# Nanobody mutants against a TPR repeat protein from Nostocales

The target was the tetratricopeptide TPR_2 repeat protein from Nostocales.

Target sequence: METANLEQAQVSYNQGLAHLKSGNLDAVIECFREALLLNPNFAEVHNTIGMIQFQIEKYEGAIQLFDNALSMNPNFAEAYNNRGLARSKICHKSEFPKVIEDYTKAIALNPNLVQAYINRADTYKNLTGDNPAAILDYSQVISLDPNCLSAYINRANIYFLSGELEKSLSDLEKVLSLDTDCAEAYCGRGTVRFYLGDVEGAKKDLFKAFDLYKARGNMVYCAFTRSLIMELFRDFEVYKDLFGVESEIAKSKK

Starting nanobody sequence: EVQLVESGGGLVQPGGSLRLSCAASGFTLSNYFMHWVRQAPGKGLEWIGRIDQTGGTIYAPSLKSLVTISRDNSKNTLYLQMNSLRAEDTATYYCVRDDDGSFFGGTQHWGQGTTVTVSS

In silico complex, binder last:
């Protein structure tokens, strides 16, 4: 294969990337087709097409394209990360170790690839249930990017579920110091505050979360938050009703 | 292609029971938080409950004793069992995939809905 063809393939790929940024998808397809005609083993083109397939939720096709990229360049950290993520969407639970292995390889090839730690932590938390491993990876994300809100929120959720309420609270307060309109953090902090005995703070936070989900148009979580308010403060309303009814009964008996 | 198809709706008498199904394709259902929601005619959306990736369930307090969410991973299908049906349970029922289980909120994929009518 001639060096001039490889140079022109790179030019065509770069033109395709520029069209992708501008949203001209027909031109992207033409540029990437030309790049592959000039260089059939162009790993980066396969990876980028795989990411496009992933974005339109064609996960099986995306995985095949990431496989192609890795056969051409076995040291392509981003392609390992992307394949792991696509696999996680559709794989059987017996394949979760392969998902973890992809992220682990991505991290070994690029230890600063923050997204690979996020993805591996999410897999530990949500798919395998290895909460200690998830906490370690979210903590590494925070070390590399101290402003990563999702890492604090997810670590707070694990801390809450394990009963470490003060650690959960600390992470959620960090999120709110960085983003005062984070519905998820108000929902989480309200819940944690309730179990810490700060009932009024919990109420304020959960109503704020409800309003933020509603304003965002996230109607499922708006409805969920309303149900959570009713569940937690049903016990509070029963307690309040008992004291209020007993107060009124005590007054009437005087 | 990601699809959610609800079925099992129809006319049912008060006091009856009904099981709704949500067949998922294009993704592995047990890898996601899945919700059931409903909307009665002229009413706002009501959250029924959710099932997480471990099979843990949470329900709206008013429905907790009346509904059960389950799934069959071999069929990639989500279920909503409803008992002691009342006129106020008349609604269109939707299953919803939650794309971001790492937050208390996320983007959603919705089914088309199945209509339950509770009428004597």
């Amino acid at each position: 294969m001639e060096t001039a063809n490889l140079e022109q393939a790179q030019v065509s790929y770069n033109q395709g990337l520029a069209h992708l940024k501008s949203g001209n998808l027909d031109a992207v397809i033409e540029c990437f087709r030309e790049a592959l005609l000039l260089n059939p083993n162009f790993a980066e083109v396969h990876n980028t097409i795989g990411m496009i397939q992933f974005q339109i939720e064609k996960y099986e096709g995306a995985i095949q394209l990431f496989d192609n990229a890795l056969s051409m360049n076995p040291n392509f950290a981003e392609a390992y990360n992307n394949r792991g993520l696509a696999r996680s969407k559709i794989c059987h639970k017996s394949e979760f170790p392969k998902v973890i292995e992809d992220y682990t390889k991505a991290i070994a090839l690029n230890p600063n690839l923050v997204q690979a730690y996020i993805n591996r932590a999410d897999t530990y938390k949500n798919l395998t249930g290895d909460n200690p491993a998830a906490i370690l990876d979210y903590s590494q994300v925070i070390s590399l990017d101290p402003n990563c809100l999702s890492a604090y929120i997810n670590r707070a959720n694990i801390y809450f579920l394990s009963g470490e309420l003060e650690k959960s609270l600390s992470d959620l307060e960090k999120v709110l110091s960085l983003d005062t309109d984070c519905a998820e953090a108000y929902c989480g902090r309200g819940t944690v505050r309730f179990y810490l005995g700060d009932v009024e703070g919990a109420k304020k936070d959960l109503f704020k979360a409800f309003d933020l989900y509603k304003a965002r148009g996230n109607m499922v979580y708006c409805a969920f938050t309303r149900s959570l308010i009713m569940e937690l403060f049903r016990d509070f309303e029963v307690y309040k009703d008992l004291f209020g009814v007993e107060s009124e009964i005590a007054k009437s008996k005087k | 292609e990601v699809q959610l198809v609800e079925s099992g709706g129809g006319l049912v008498q008060p006091g009856g029971s009904l099981r709704l199904s949500c067949a998922a394709s294009g993704f592995t259902l047990s890898n996601y938080f899945m919700h059931w929601v409903r909307q009665a005619p002229g009413k706002g959306l009501e959250w029924i409950g959710r099932i997480d990736q471990t099979g843990g369930t949470i329900y709206a307090p008013s429905l907790k004793s009346l509904v059960t969410i389950s799934r069959d991973n071999s069929k990639n299908t989500l279920y909503l069992q409803m008992n002691s049906l009342r006129a106020e349970d008349t609604a269109t029922y939707y299953c919803v995939r939650d794309d971001d289980g790492s937050f208390f909120g996320g983007t959603q994929h919705w089914g088309q809905g199945t209509t339950v009518t509770v009428s004597s």

All structures and binding outcomes described here were predicted by computer, and none was measured.

## 1. Ile58 to Ala

With Ile58 changed to Ala in CDR2, the binder likely ranked alongside the starting sequence, which remained the working design. Neither side chain made steady contact with the target, which probably explains why trimming it cost nothing. Elsewhere, the binder's Phe104 gained packing against target Ile153, and its Leu45 lost a backbone hydrogen bond to target Arg226.

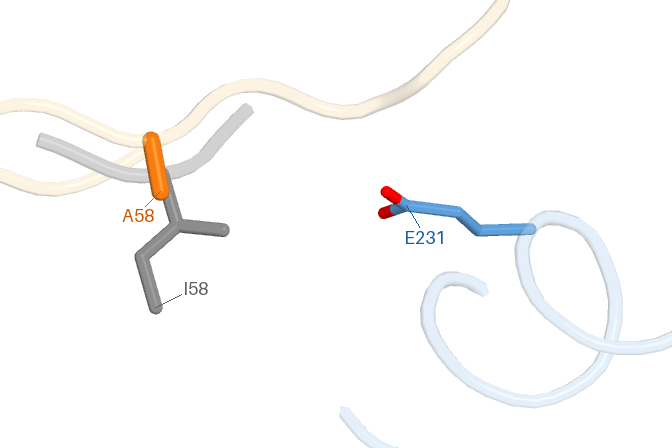
Ile58 to Ala near target Glu231, with the old side chain in gray, the new one in orange and the target in blue. Only one of the repeated predictions is pictured each time, with dashes for its possible hydrogen bonds; some don't hold up in repeat predictions, and the text doesn't count them.

## 2. Phe104 to Leu

With Phe104 to Leu in place in CDR3, the binder matched the working design in the predictions, and Phe stayed. The ring had rested against target Asn157, Glu184 and Gly188, while its backbone hydrogen-bonded to target Tyr213. Leu instead met target Ser150, Ile153 and Glu184, and the binder's Phe103 took over the contact with Asn157. One set of contacts apparently compensated for the other.

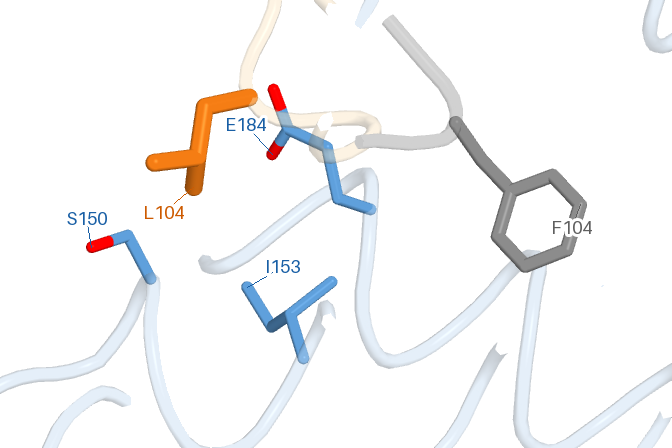
Phe104 to Leu beside target Ser150, Ile153 and Glu184, with the old binder laid onto the new pose.

## 3. Asn31 to Glu

The sequence containing Asn31 to Glu in CDR1 was predicted to bind the target more loosely and was set aside. Asn had hydrogen-bonded to the backbone of target Ser88 and Cys91 and lain against Phe96 and Leu127. Glu held no steady contact, and the pose shifted. The binder's Thr28 lost its hydrogen bonds to target Lys89 and Ile90, and its Val2 left target Glu57. A carboxylate cannot donate hydrogen bonds and is repelled by backbone carbonyls, so its charge may have suited this spot poorly.

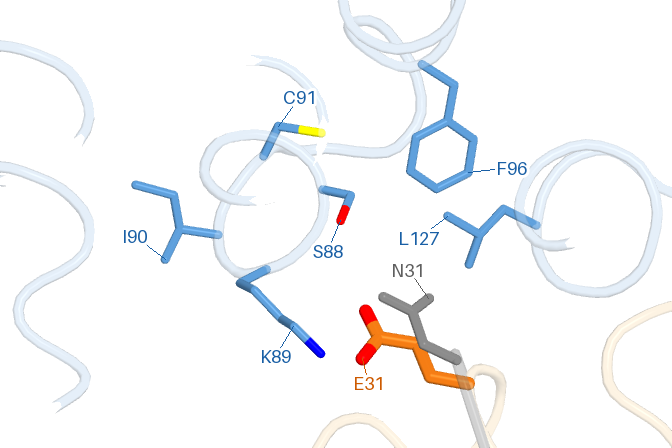
Asn31 to Glu among target Ser88 through Cys91, Phe96 and Leu127.

## 4. Tyr59 to Gly

With its CDR2 residue Tyr59 changed to Gly, the binder likely ranked level with the working design. Neither residue engaged the target steadily, so even the loss of a whole aromatic ring appeared to leave the interface undisturbed. The mutation was not kept.

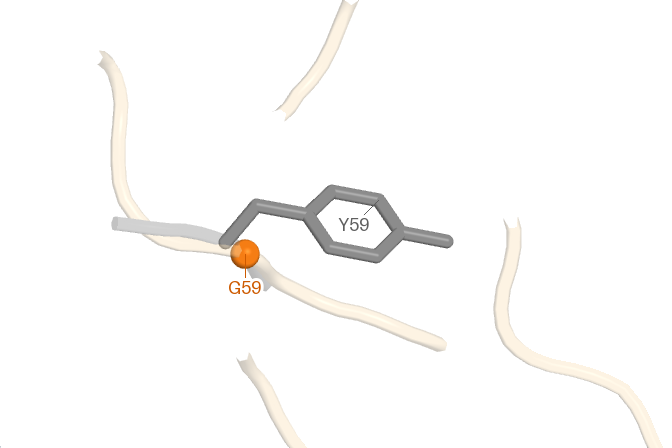
Tyr59 to Gly on the binder, with no target residue close enough to be drawn.

## 5. His35 to Val

With His35 to Val in place in CDR1, the binder was predicted to match the working design, which kept His. His had packed against target Val220 and Tyr221, whereas the smaller Val only grazed Val220. The binder's Gln108 picked up contact with Tyr221, perhaps making up the difference.

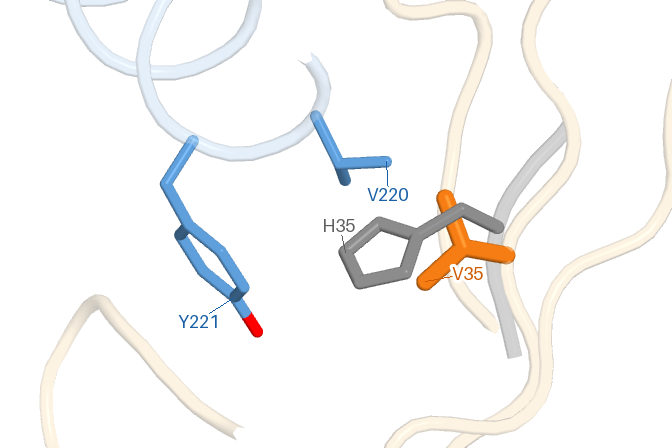
His35 to Val next to target Val220 and Tyr221.

## 6. Asn31 to Asp

The sequence containing Asn31 to Asp bound more loosely in the model and was dropped. Asp merely brushed target Lys89, losing the hydrogen bonds and packing that Asn had made. As with Glu, the pose shifted and the same contacts of the binder's Val2 and Thr28 disappeared. Because Asp is nearly the same shape as Asn, this mutant pointed to negative charge as a likelier problem than size.

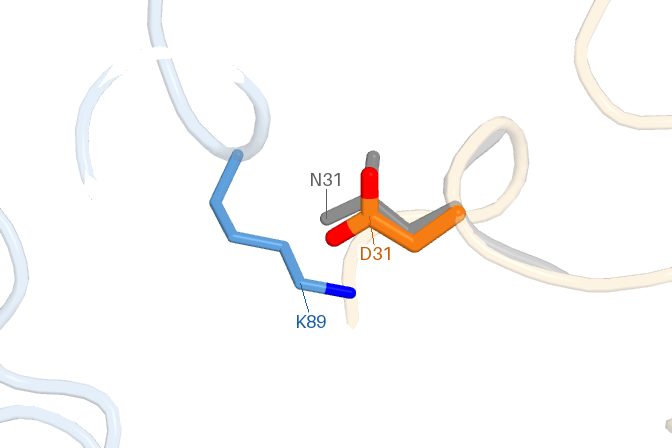
Asn31 to Asp near target Lys89, with the old binder laid onto the new pose.

## 7. Thr54 to Leu

With Thr54 changed to Leu in CDR2, the binder likely ranked above the working design, and it took over that role. Thr had made no steady contact, while Leu lightly touched the target from Lys125 to Gly129, where a helix runs into a loop. The binder's neighboring Gln53 also gained packing against target Leu127. The longer, nonpolar side chain may have helped CDR2 settle on this surface.

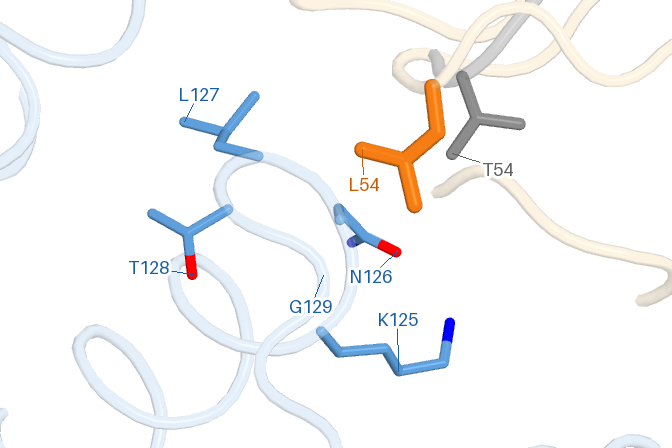
Thr54 to Leu along target Lys125 through Gly129.

## 8. Asn31 to Met

With Asn31 to Met in place, the binder matched the new working design in predicted binding, so Asn stayed. Met retained only the packing against target Leu127, while the binder's Leu54 settled against target Asn126 and Leu127. The binder's Val2 and Thr28 lost the same contacts as in the acidic mutants, this time without penalty. That again suggested charge had been the trouble, although Leu54 was now present and may have cushioned the loss.

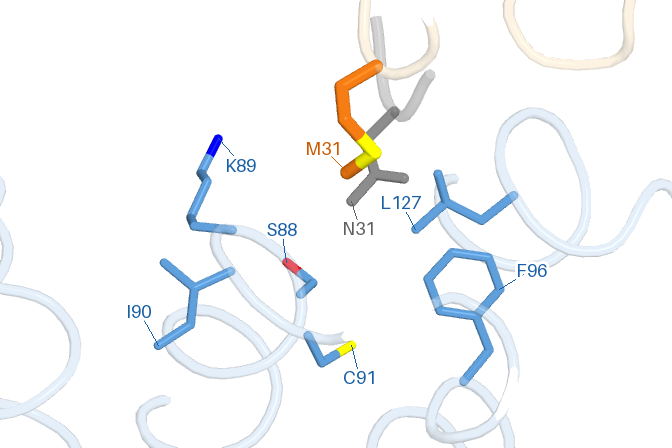
Asn31 to Met among target Ser88 through Cys91, Phe96 and Leu127.

## 9. Leu54 to Phe and Val96 to Ala

The sequence containing Leu54 to Phe in CDR2 and Val96 to Ala in CDR3 was predicted to bind more loosely, and neither mutation was kept. Phe lay against target Leu127, Thr128 and Gly129, while Ala, like Val before it, only skimmed target Val220. The binder's Gln53 traded packing on target Leu127 for a hydrogen bond to the Asn126 backbone, and its Tyr32 and Leu45 lost contact with target Lys89 and Val220, respectively. Either the bulkier ring or the smaller Ala could have been responsible.

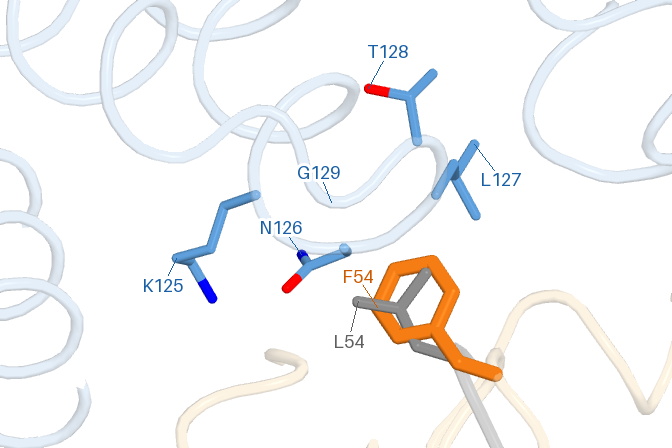
Leu54 to Phe along target Lys125 through Gly129.

## 10. Gln53 to Leu

With Gln53 changed to Leu in CDR2, the binder likely ranked far below the working design and was discarded. Both side chains sat against target Asn126 and Leu127, so the local contacts did not explain so large a drop. Farther away, the binder's Phe104 lost packing against target Glu184 and Gly188, and its Leu45 left target Val220. The polar amide may have suited the surroundings of Asn126 better than a branched hydrocarbon.

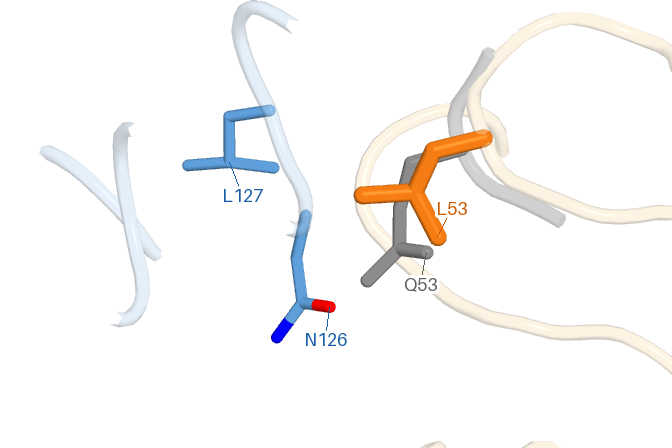
Gln53 to Leu beside target Asn126 and Leu127.

## 11. Gln108 to Phe

With Gln108 to Phe in place in CDR3, the binder underperformed the working design in the predictions, and Gln stayed. Gln had hydrogen-bonded to target Asn218 and rested on Val220. Phe touched both of these and Tyr221 but could not form that bond, and the binder's Phe104 lost its contacts with target Gly188 and Tyr213. The ring's bulk may have disturbed how CDR3 sat, outweighing the wider packing.

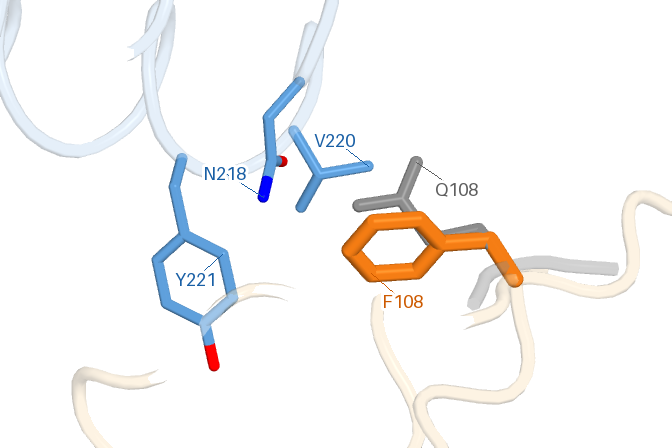
Gln108 to Phe beside target Asn218, Val220 and Tyr221.

## 12. Ile58 to Phe

The sequence containing Ile58 to Phe bound with about the same predicted tightness and was not carried forward. In the working design, Ile58 now leaned on target Phe224, and Phe did the same. An aromatic ring seemed to add nothing to that hydrophobic contact.

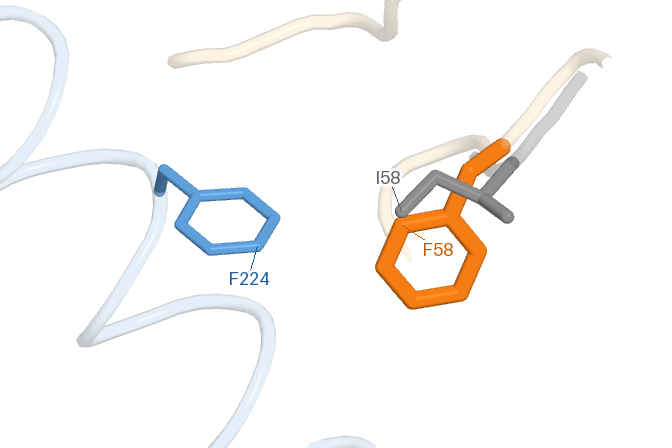
Ile58 to Phe next to target Phe224.

## 13. Ser102 to Met

With Ser102 changed to Met in CDR3, the binder likely ranked below the working design, which kept Ser. The backbone at this position had hydrogen-bonded to target Tyr221. With Met, that bond gave way to packing against target Asn157, and the binder's Phe104 again lost target Gly188 and Tyr213. Since Leu104 had lost those two contacts harmlessly, the missing Tyr221 bond or a broader strain on the loop may also have mattered.

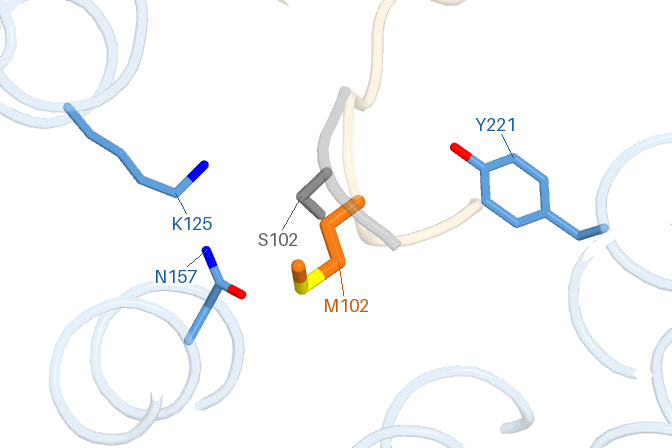
Ser102 to Met among target Lys125, Asn157 and Tyr221.

## 14. Phe104 to Trp

With Phe104 to Trp in place, the binder was predicted to outperform the working design and replaced it. Phe had been touching target Ile153, Glu184 and Gly188. Trp left Ile153, kept the other two, and added target Ala156, Asn157, Phe160, Leu172 and Cys187, all while preserving the backbone hydrogen bond to Tyr213. The larger indole probably filled a largely hydrophobic pocket between helices that Phe and Leu had left partly empty.

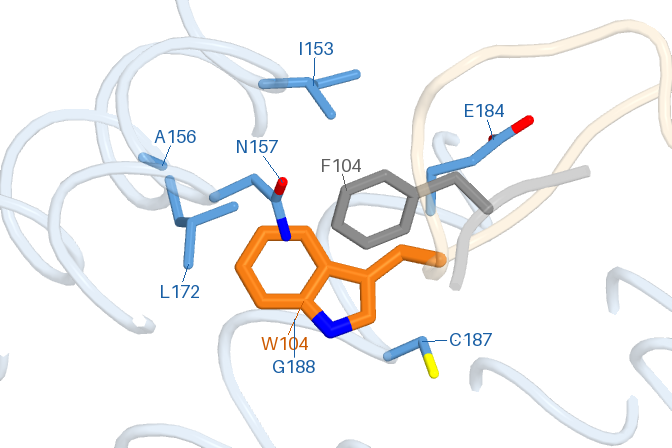
Phe104 to Trp among target Ile153, Ala156, Asn157, Leu172, Glu184, Cys187 and Gly188.

## 15. Tyr32 to Phe

The sequence containing Tyr32 to Phe in CDR1 bound more tightly in the model and became the working design. Both rings lay against target Lys89, so the contacts did not account for the gain. One possibility is that the Tyr hydroxyl had been partly buried without a good hydrogen-bonding partner.

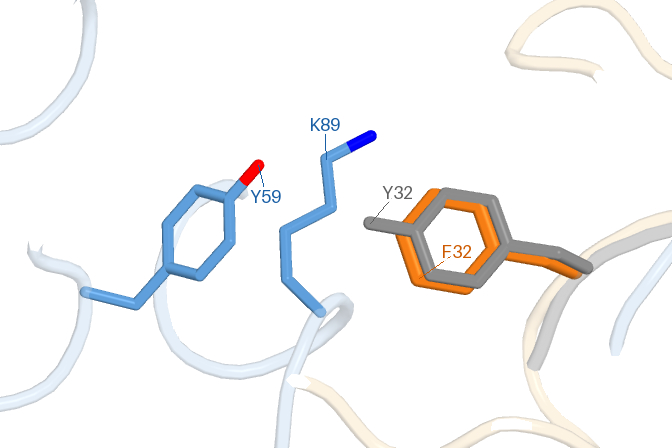
Tyr32 to Phe beside the target's Tyr59 and Lys89.

## 16. Asp98 to Asn and Phe103 to Ile

With Asp98 to Asn and Phe103 to Ile, both in CDR3, the binder likely ranked above the working design, and both mutations were carried forward. Asp had hydrogen-bonded to and packed against target Tyr221, which Asn only brushed. Ile kept Phe's contact with target Asn157, added Leu161, and made backbone hydrogen bonds to Asn157 and Tyr221. The binder's Gln108 lost its hydrogen bond to target Asn218, so that bond appeared dispensable here. The loop may have found a better seat, but neither mutation was tried alone, so the credit belonged to the pair.

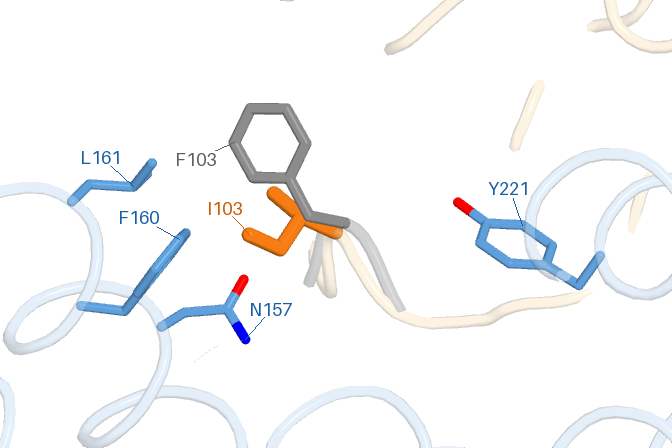
Phe103 to Ile among target Asn157, Phe160, Leu161 and Tyr221.

## 17. Ser102 to Gln

With Ser102 to Gln in place, the binder was predicted to match the working design, and Ser stayed. By now Ser made only glancing contacts with target Lys125, Ile153, Asn154, Asn157 and Tyr221, whereas Gln packed against Ile153. Gln may have been tolerated where Met was not because it is polar, or because position 102 no longer had a backbone bond to Tyr221 to lose.

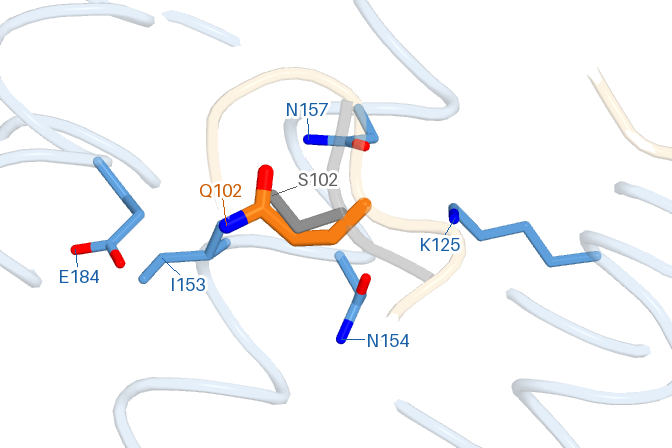
Ser102 to Gln among target Lys125, Ile153, Asn154, Asn157 and Glu184.

## The final design and what the predictions favored

The best design carried Tyr32 to Phe, Thr54 to Leu, Asp98 to Asn, Phe103 to Ile and Phe104 to Trp. It ranked far above the start in predicted binding, and its interface was modelled with confidence.

Final sequence: EVQLVESGGGLVQPGGSLRLSCAASGFTLSNFFMHWVRQAPGKGLEWIGRIDQLGGTIYAPSLKSLVTISRDNSKNTLYLQMNSLRAEDTATYYCVRNDDGSIWGGTQHWGQGTTVTVSS

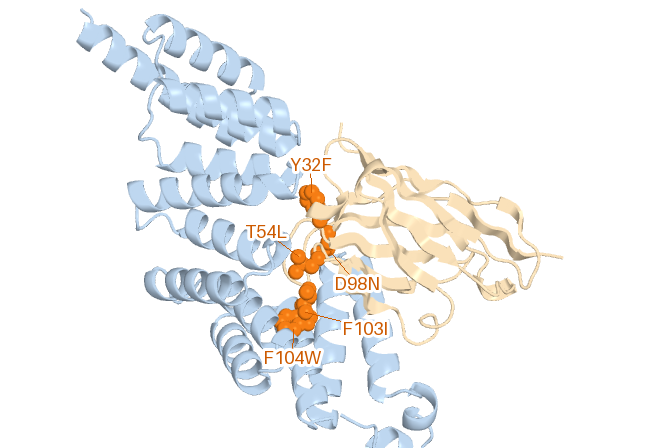
The whole final complex, with the target in pale blue, the binder in pale orange and the side chains that differ from the start as orange spheres.

In CDR3, the predictions favored a large aromatic side chain, Trp, at position 104, in the pocket lined by target Ala156, Phe160, Leu172 and Cys187. They also favored Asn98 together with Ile103, whose backbone bonded to target Asn157 and Tyr221. In CDR2, they preferred a polar Gln53 and an aliphatic Leu54 along target Asn126 to Gly129. In CDR1, they favored an uncharged residue at 31 and Phe at 32, against target Lys89.

Several untested binder positions also carried the modelled interface. The hydrophobic framework residues Val37, Leu45, Trp47 and Trp110 covered the target helix from Met219 to Ser227. The binder's Thr28 hydrogen-bonded to target Lys89 and Ile90, and its Arg97 formed a salt bridge with target Glu57.

Binder positions 35, 58 and 59 tolerated the mutations tried. The predictions argued against an acidic residue at 31, Met at 102, Phe at 108, Phe54 combined with Ala96 and, most strongly, Leu in place of Gln53.